Changing a Minibinder Against a SpoIIAA-like Protein, One Mutant at a Time

The target is a SpoIIAA-like protein from Bacteria, possibly one domain of a longer chain.

Target sequence: MIEFMKESSAGIVGLHVTGMLHESDYAEFLPKLEELFREHGTLRVLFYADSDFRGWDMSAAWQDASLGFRHAADFERLALVGAPDWVVWCVRLSAFLFKGEVRVFSAEELQDAWHWLRG

Starting binder sequence: SEAEAFATYLLPLVHGFLERYPPEFFSKDYLQIVIDLFENLLKQLQDEEYKEKREQIEKEIKRVEKIKNN

Predicted complex (target, then binder):
């Protein structure tokens, strides 16, 4: 499941990710994210991986990977909060796609992540 | 498992990058990081059920080594 966090405002967006992500999660989420990019140009994003986050279903996400990469350069700041090491490494190995800054925070550092994004 | 997730998500990611970008796009340091990561995954994926995944990882390591050493 992907949910927008209530602490989100304007171009600063929190995403709480839980469980296994399916094609329906992407179909609901991507249009909303596209609208935010259109409204603000670039986004500062907090990715909060819940302790029960297990990954995503590759069948749909892989078929649309080019759509996902379309906005990689439009992230001004990305905070990874509570993310498992394999998520962190996926982002690190993709870093040449990003013009913005990526930082990693433990789950206990959630408020530090919000402060960094708002600063 | 963490190692299973690494193999499931990182292997196709790296393979896709190597197909989409010319060999000289990646620094030797980047390529060495990929090699070290995948070699560590091989150590963690010893069970027989991962045999096919290990073979895929081994092929990718050799491909990356050729690019790095060229």
């Amino acid at each position: 499941m992907i949910e927008f966090m209530k602490e989100s405002s304007a171009g600063i967006v929190g995403l709480h990710v839980t469980g296994m992500l399916h094609e329906s999660d992407y179909a609901e989420f991507l249009p909303k994210l596209e609208e935010l990019f259109r409204e603000h140009g670039t986004l500062r994003v907090l990715f909060y991986a819940d302790s029960d986050f297990r990954g995503w279903d590759m069948s749909a996400a892989w078929q649309d990977a080019s759509l996902g990469f379309r906005h990689a350069a439009d992230f001004e700041r990305l905070a990874l909060v509570g993310a498992p090491d394999w998520v962190v490494w996926c982002v690190r190995l993709s870093a040449f796609l990003f013009k913005g800054e990526v930082r990693v925070f433990s789950a206990e550092e959630l408020q530090d992540a919000w402060h960094w994004l708002r600063g | 498992s963490e190692a299973e997730a690494f193999a499931t998500y990182l292997l196709p990611l790296v393979h896709g990058f190597l197909e989409r970008y010319p060999p000289e796009f990646f620094s030797k340091d980047y390529l060495q990081i990929v090699i070290d990561l995948f070699e560590n995954l091989l150590k963690q994926l010893q069970d027989e059920e991962y045999k096919e995944k290990r073979e895929q990882i081994e092929k990718e390591i050799k491909r990356v080594e050729k690019i790095k050493n060229n």

All the structures here are computed models, and the changes in binding reflect how a structure prediction model scored each variant's interface; nothing was measured in a laboratory.

The first mutant was L13Q, in the binder's first helix, and it ranked far worse than the starting design, which stayed as the parent sequence. In the parent, L13 rested against the target's C90. In the mutant, Q13 lost that contact and came only marginally near the target's A65 and F69. A likely reason is polarity: glutamine carries a polar group into a patch that suits a greasy side chain.

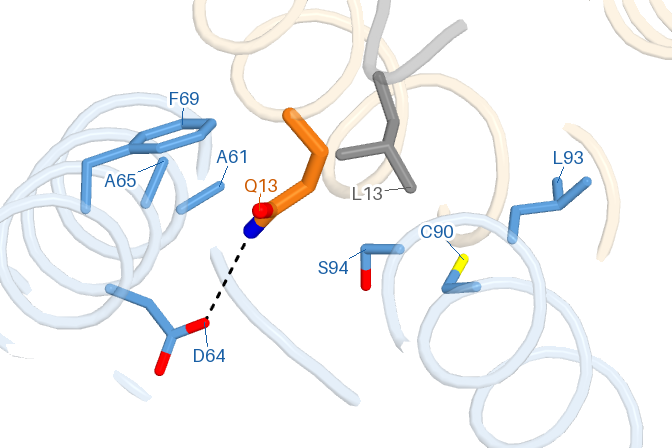
Close-up of L13Q, with the old side chain in gray, the new one in orange and the target's A61, D64, A65, F69, C90, L93 and S94 in blue. Each close-up shows one of several predicted models, with close polar atoms joined by dashes; a bond that most other predictions lack is treated as absent in the text.

Next came P12A, one position earlier in the same helix. This mutant ranked far better, so A12 was carried forward into a new parent sequence. P12 had leaned on the target's W62; A12 touched both W62 and A61. Around it, the binder's Y9 also reached A61 and F6 reached C90, while Y9 gave up a hydrogen bond to the backbone of the target's W56. The gain probably owes something to size, since small alanine allows a close approach to this surface.

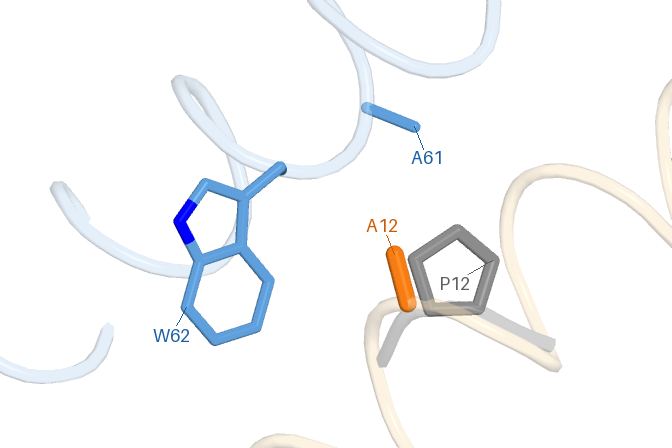
Close-up of P12A, with the old binder laid onto the new pose and the target's A61 and W62 drawn.

Two changes were then made together, F17L near the end of the first helix and F25M in the loop after it. The double mutant ranked about level with the parent sequence and was not kept. F17 had touched the target's F69, L93, S94, F96 and L97, and L17 held on to only F69 and L97. M25 still met F96, as F25 had. Both replacements are hydrophobic, which may be why so many lost contacts cost so little.

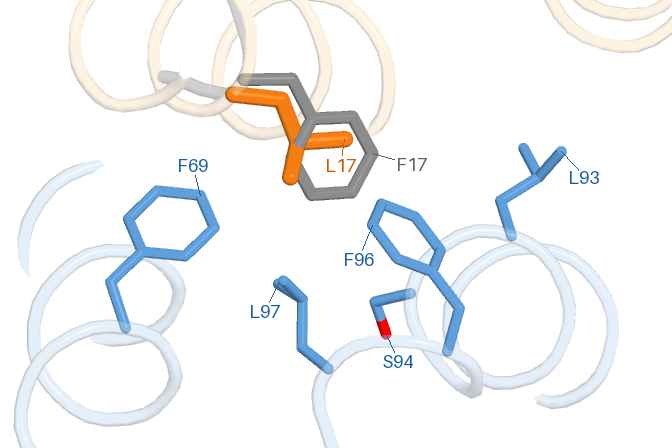
Close-up of F17L, with the target's F69, L93, S94, F96 and L97 drawn.

The mutant V34I altered the binder's second helix, and its rank was again about the same, so V34 stayed. V34 sat at the margin of the interface, only just within reach of the target's L93, and I34 made no steady contact at all. Swapping one greasy side chain for a slightly larger one at so lightly used a position would be expected to matter little.

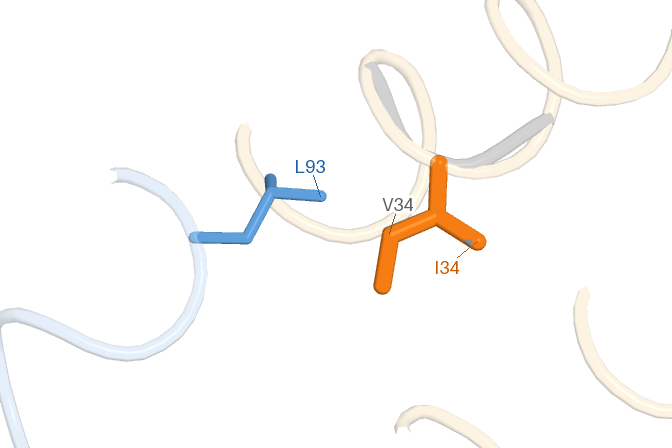
Close-up of V34I, with the target's L93 drawn.

Y30D, also in the second helix, was predicted to bind far worse, and the parent sequence stood. Y30 had done two jobs: its side chain made a hydrogen bond to the backbone of the target's L93, and its ring lay against L93 itself. D30 did neither, and the binder's Y21 and F26 both lost contact with the target's F96. Presumably a small, charged side chain cannot replace a large aromatic one beside these hydrophobic residues.

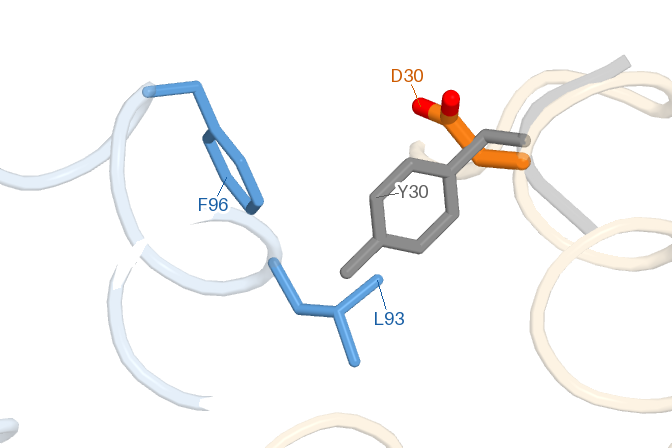
Close-up of Y30D, with the target's L93 and F96 drawn.

A5I and F17W were tried as a pair, both in the first helix. The result ranked far worse and was dropped. On paper the contacts looked healthy: A5 had touched only the target's W86, whereas I5 met M20, G55 and W86. W17 kept F69, L93, S94 and F96, losing only L97. Elsewhere, the binder's F6 let go of W89. Both changes added bulk, so crowding is one possible reading, but the contacts do not show it, and the pair cannot say which change did the harm.

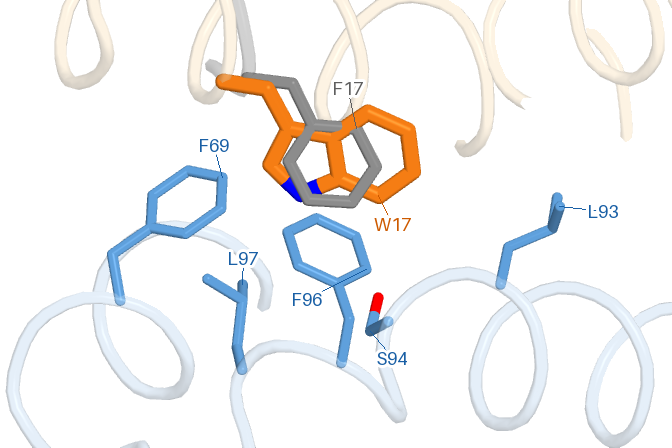
Close-up of F17W, with the target's F69, L93, S94, F96 and L97 drawn.

Position 17 came up again in the double mutant F17P, I33M, and this one too was predicted to bind far worse than the parent sequence. P17 kept only F69 of the five target residues that F17 had touched. In the second helix, M33 actually made firmer contact with the target's W89 and L93 than I33 had. The smaller P17 probably left much of the greasy surface uncovered, though I33M was never separated from it.

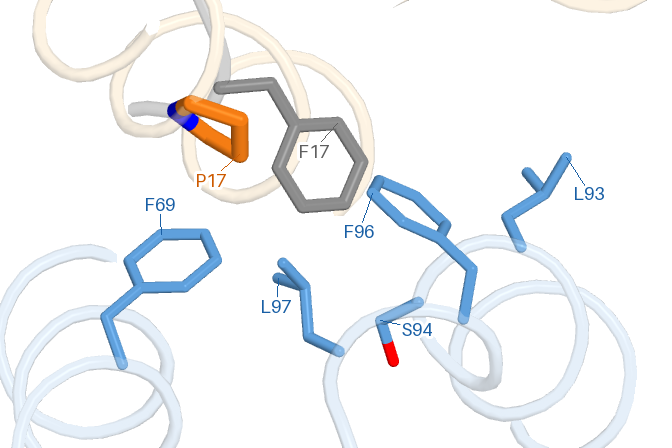
Close-up of F17P, with the target's F69, L93, S94, F96 and L97 drawn.

The next mutant joined E2Q to Y9F, at the start of the first helix and two turns along it. It ranked far worse, leaving the parent unchanged. Q2 stayed against the target's W86 and even gained a hydrogen bond to it. F9 kept every packing contact of Y9, with W56, A61, D64, W86 and C90, but lost the hydrogen bond to D64. Phenylalanine has no hydroxyl to offer that acidic residue, and this may be the cost, although the change at position 2 came along with it.

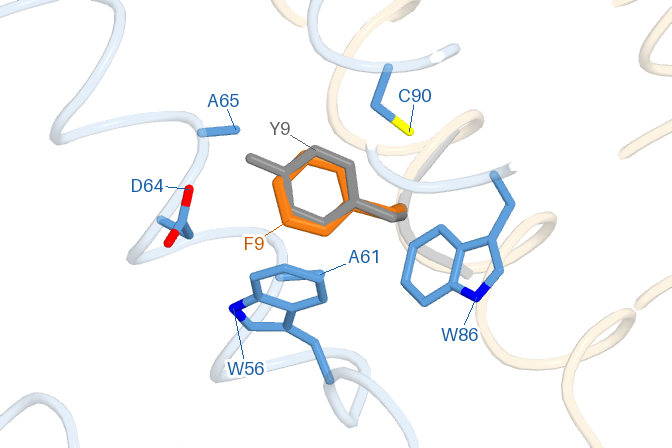
Close-up of Y9F, with the target's W56, A61, D64, A65, W86 and C90 drawn.

With E2Y and L13V, the outcome was another far worse rank, and neither change was kept. Y2 still lay against the target's W86. V13, however, gave up the contact that L13 made with C90 and came only loosely near A65, F69 and S94. Valine is as greasy as leucine but shorter, so reach may be what was missing; the part played by E2Y is unknown.

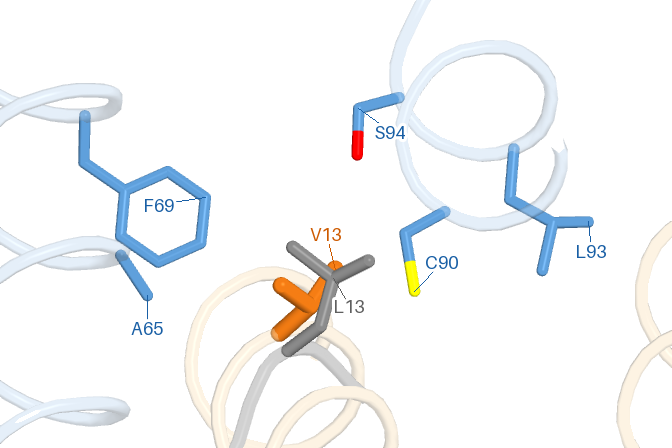
Close-up of L13V, with the target's A65, F69, C90, L93 and S94 drawn.

T8Y and R20V, toward opposite ends of the first helix, made a mutant that ranked far worse, and the parent sequence was retained. Y8 touched the target's D57 and M58, just as T8 had, and V20 still met F69, as R20 had. The one listed loss was the binder's F6 moving off W89. These contacts do not account for so large a drop.

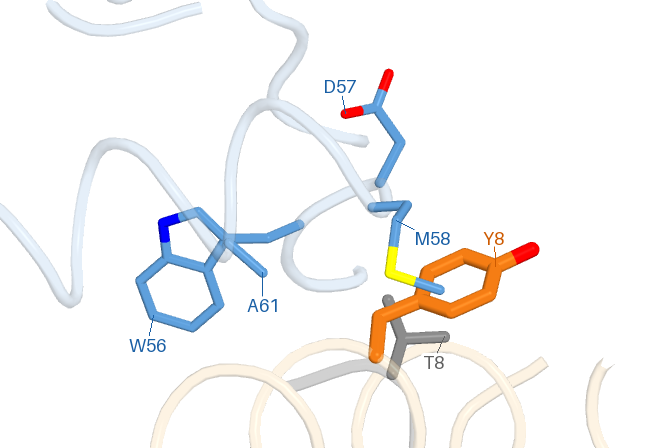
Close-up of T8Y, with the target's W56, D57, M58 and A61 drawn.

A5D, tested alone, ranked about the same as its parent and was not adopted. D5 remained in contact with the target's W86, as A5 had been. The binder's F6 again lost W89, this time with no real penalty, which suggests that this contact is not decisive by itself. The position seems able to take a charge, perhaps because its contact with the target is so limited.

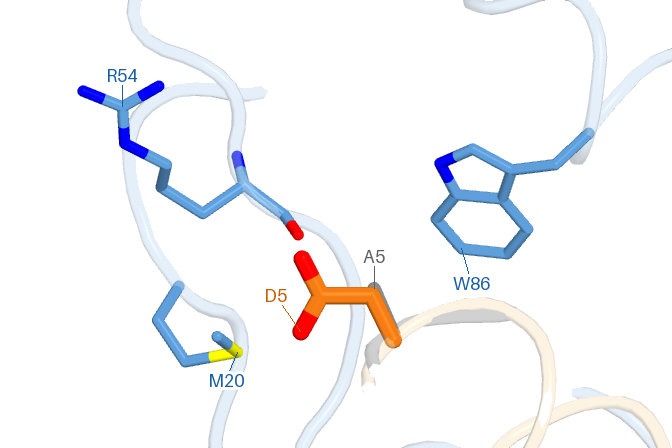
Close-up of A5D, with the target's M20, R54 and W86 drawn.

F6H and Y9N were then combined, and the mutant was predicted to bind far worse. H6 kept the target's W86 but lost W89 and C90. N9 also kept only W86, giving up W56, A61, C90 and both its packing and its hydrogen bond with D64. The binder's A12 gained a backbone hydrogen bond to W62, yet E2 and A5 came away from W86. Small, polar asparagine probably cannot fill the space of a tyrosine, but the pair leaves the blame undivided.

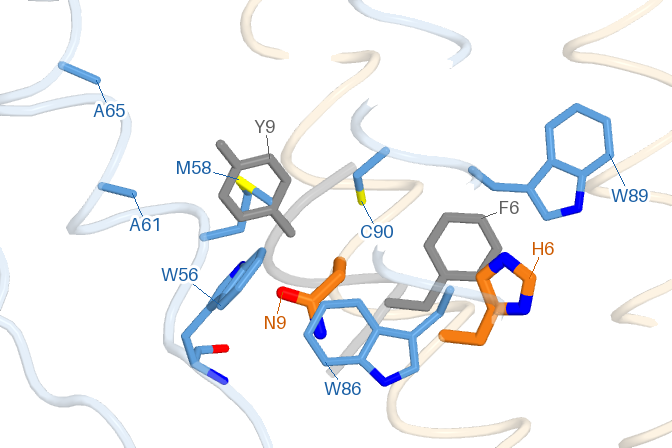
Close-up of F6H and Y9N, with the target's W56, M58, A61, A65, W86, W89 and C90 drawn.

F6H returned with a different partner, L37A in the second helix. This double mutant ranked better, and both changes joined A12 in the new parent sequence. H6 now touched the target's W86 and W89, losing only C90. A37 met W89 where L37 had met L93, while the binder's L10 gained W89 and V34 gained L93. Histidine is still aromatic, which may suit it to the two tryptophans, but the gain belongs to the pair. It also hints that Y9N was the heavier burden in the previous mutant.

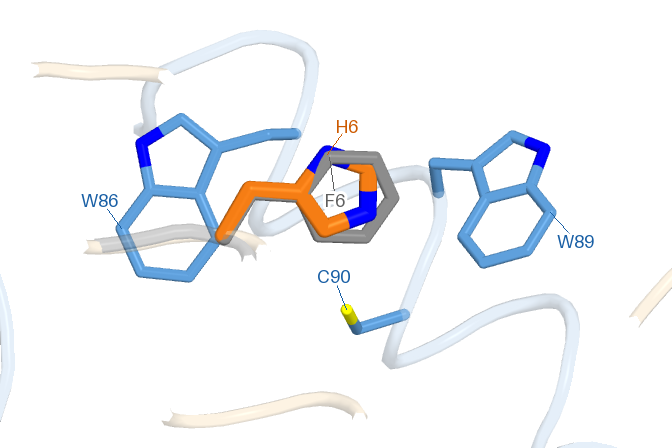
Close-up of F6H, with the target's W86, W89 and C90 drawn.

Against this new parent, E2A and A12I together ranked worse and were set aside. A2 was left with only a marginal approach to the target's W86. I12 held the same two residues as A12, A61 and W62, but three of its neighbors in the binder lost contacts: L11 with M58, L13 with C90 and H15 with W62. The extra bulk at position 12 may have pushed the helix away, though E2A could have contributed.

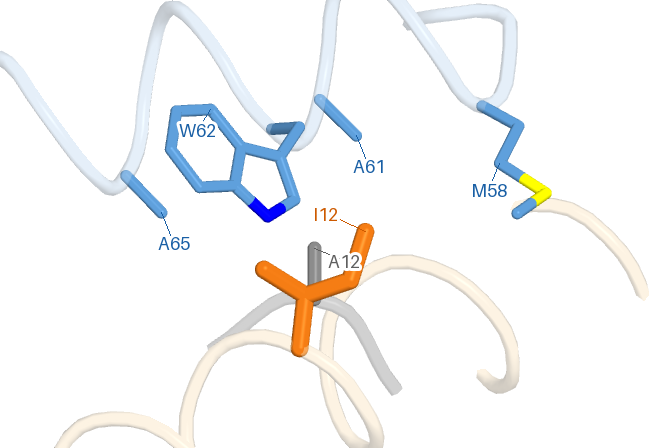
Close-up of A12I, with the target's M58, A61, W62 and A65 drawn.

The pair F26L, in the loop, and I33N, in the second helix, also ranked worse than the parent sequence. L26 still met the target's F96, and N33 stayed as loosely placed near W89 and L93 as I33 had been. The binder's L13 and Y21 both gained F69, while F17 lost L93. The contacts give no clear explanation; a polar side chain near greasy L93 is a plausible handicap, no more.

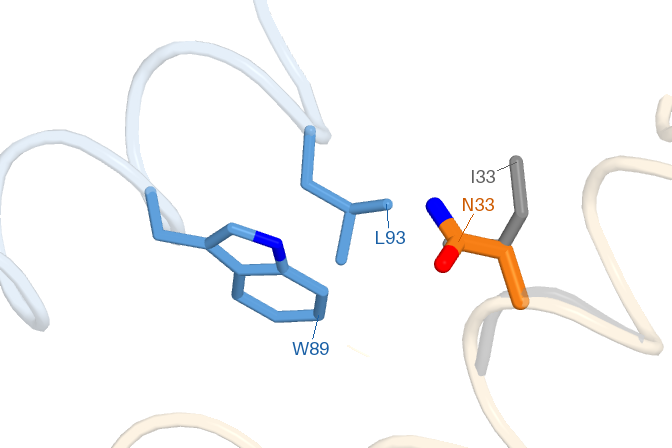
Close-up of I33N, with the target's W89 and L93 drawn.

E2D, on its own, came out about even with the parent sequence, and E2 was kept. D2 touched the target's W86 just as E2 had. The two side chains carry the same charge and differ only slightly in length, which fits the flat result.

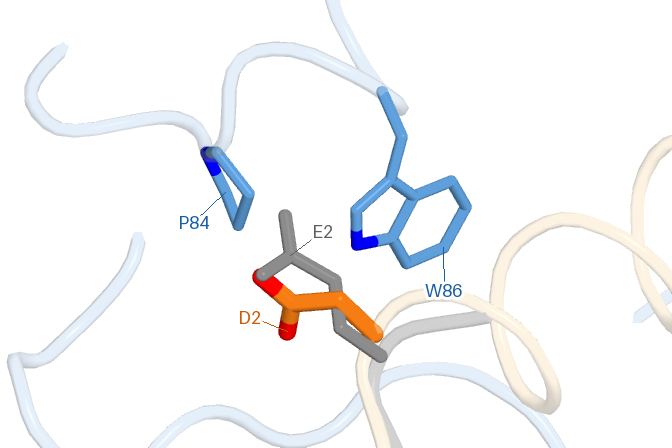
Close-up of E2D, with the target's P84 and W86 drawn.

The best design overall was therefore the parent carrying P12A, F6H and L37A, which ranked far better than the starting sequence.

Final binder sequence: SEAEAHATYLLALVHGFLERYPPEFFSKDYLQIVIDAFENLLKQLQDEEYKEKREQIEKEIKRVEKIKNN

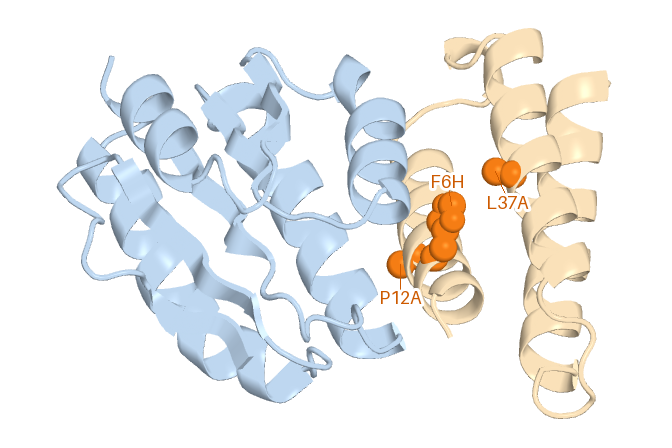
The whole final complex, with the target in pale blue, the binder in pale orange and the side chains that differ from the start as orange spheres.

What, then, does this target want from a binder? The predictions favor a first helix that lays greasy and aromatic side chains along the target's W86, W89 and C90, with a small residue where it meets A61 and W62. Position 12 did best with alanine; proline ranked far lower, and isoleucine fell behind in a pair. Position 13 favors leucine, since glutamine alone was costly and valine did badly in company. Position 9 favors tyrosine, which both fills space and bonds to D64, though its replacements were never tested alone.

Around the target's F69, L93, F96 and L97, the predictions favor hydrophobic side chains. Leucine could stand in for phenylalanine at position 17, while proline and tryptophan appeared only in poor pairs. At position 30, tyrosine looks important and aspartate is one to avoid. Position 6 accepted histidine alongside alanine at 37. Positions 5 and 34 were forgiving of the single changes tried, and position 2 took either acid equally well. Positions 8, 20, 26 and 33 remain open questions, because their changes came only in pairs.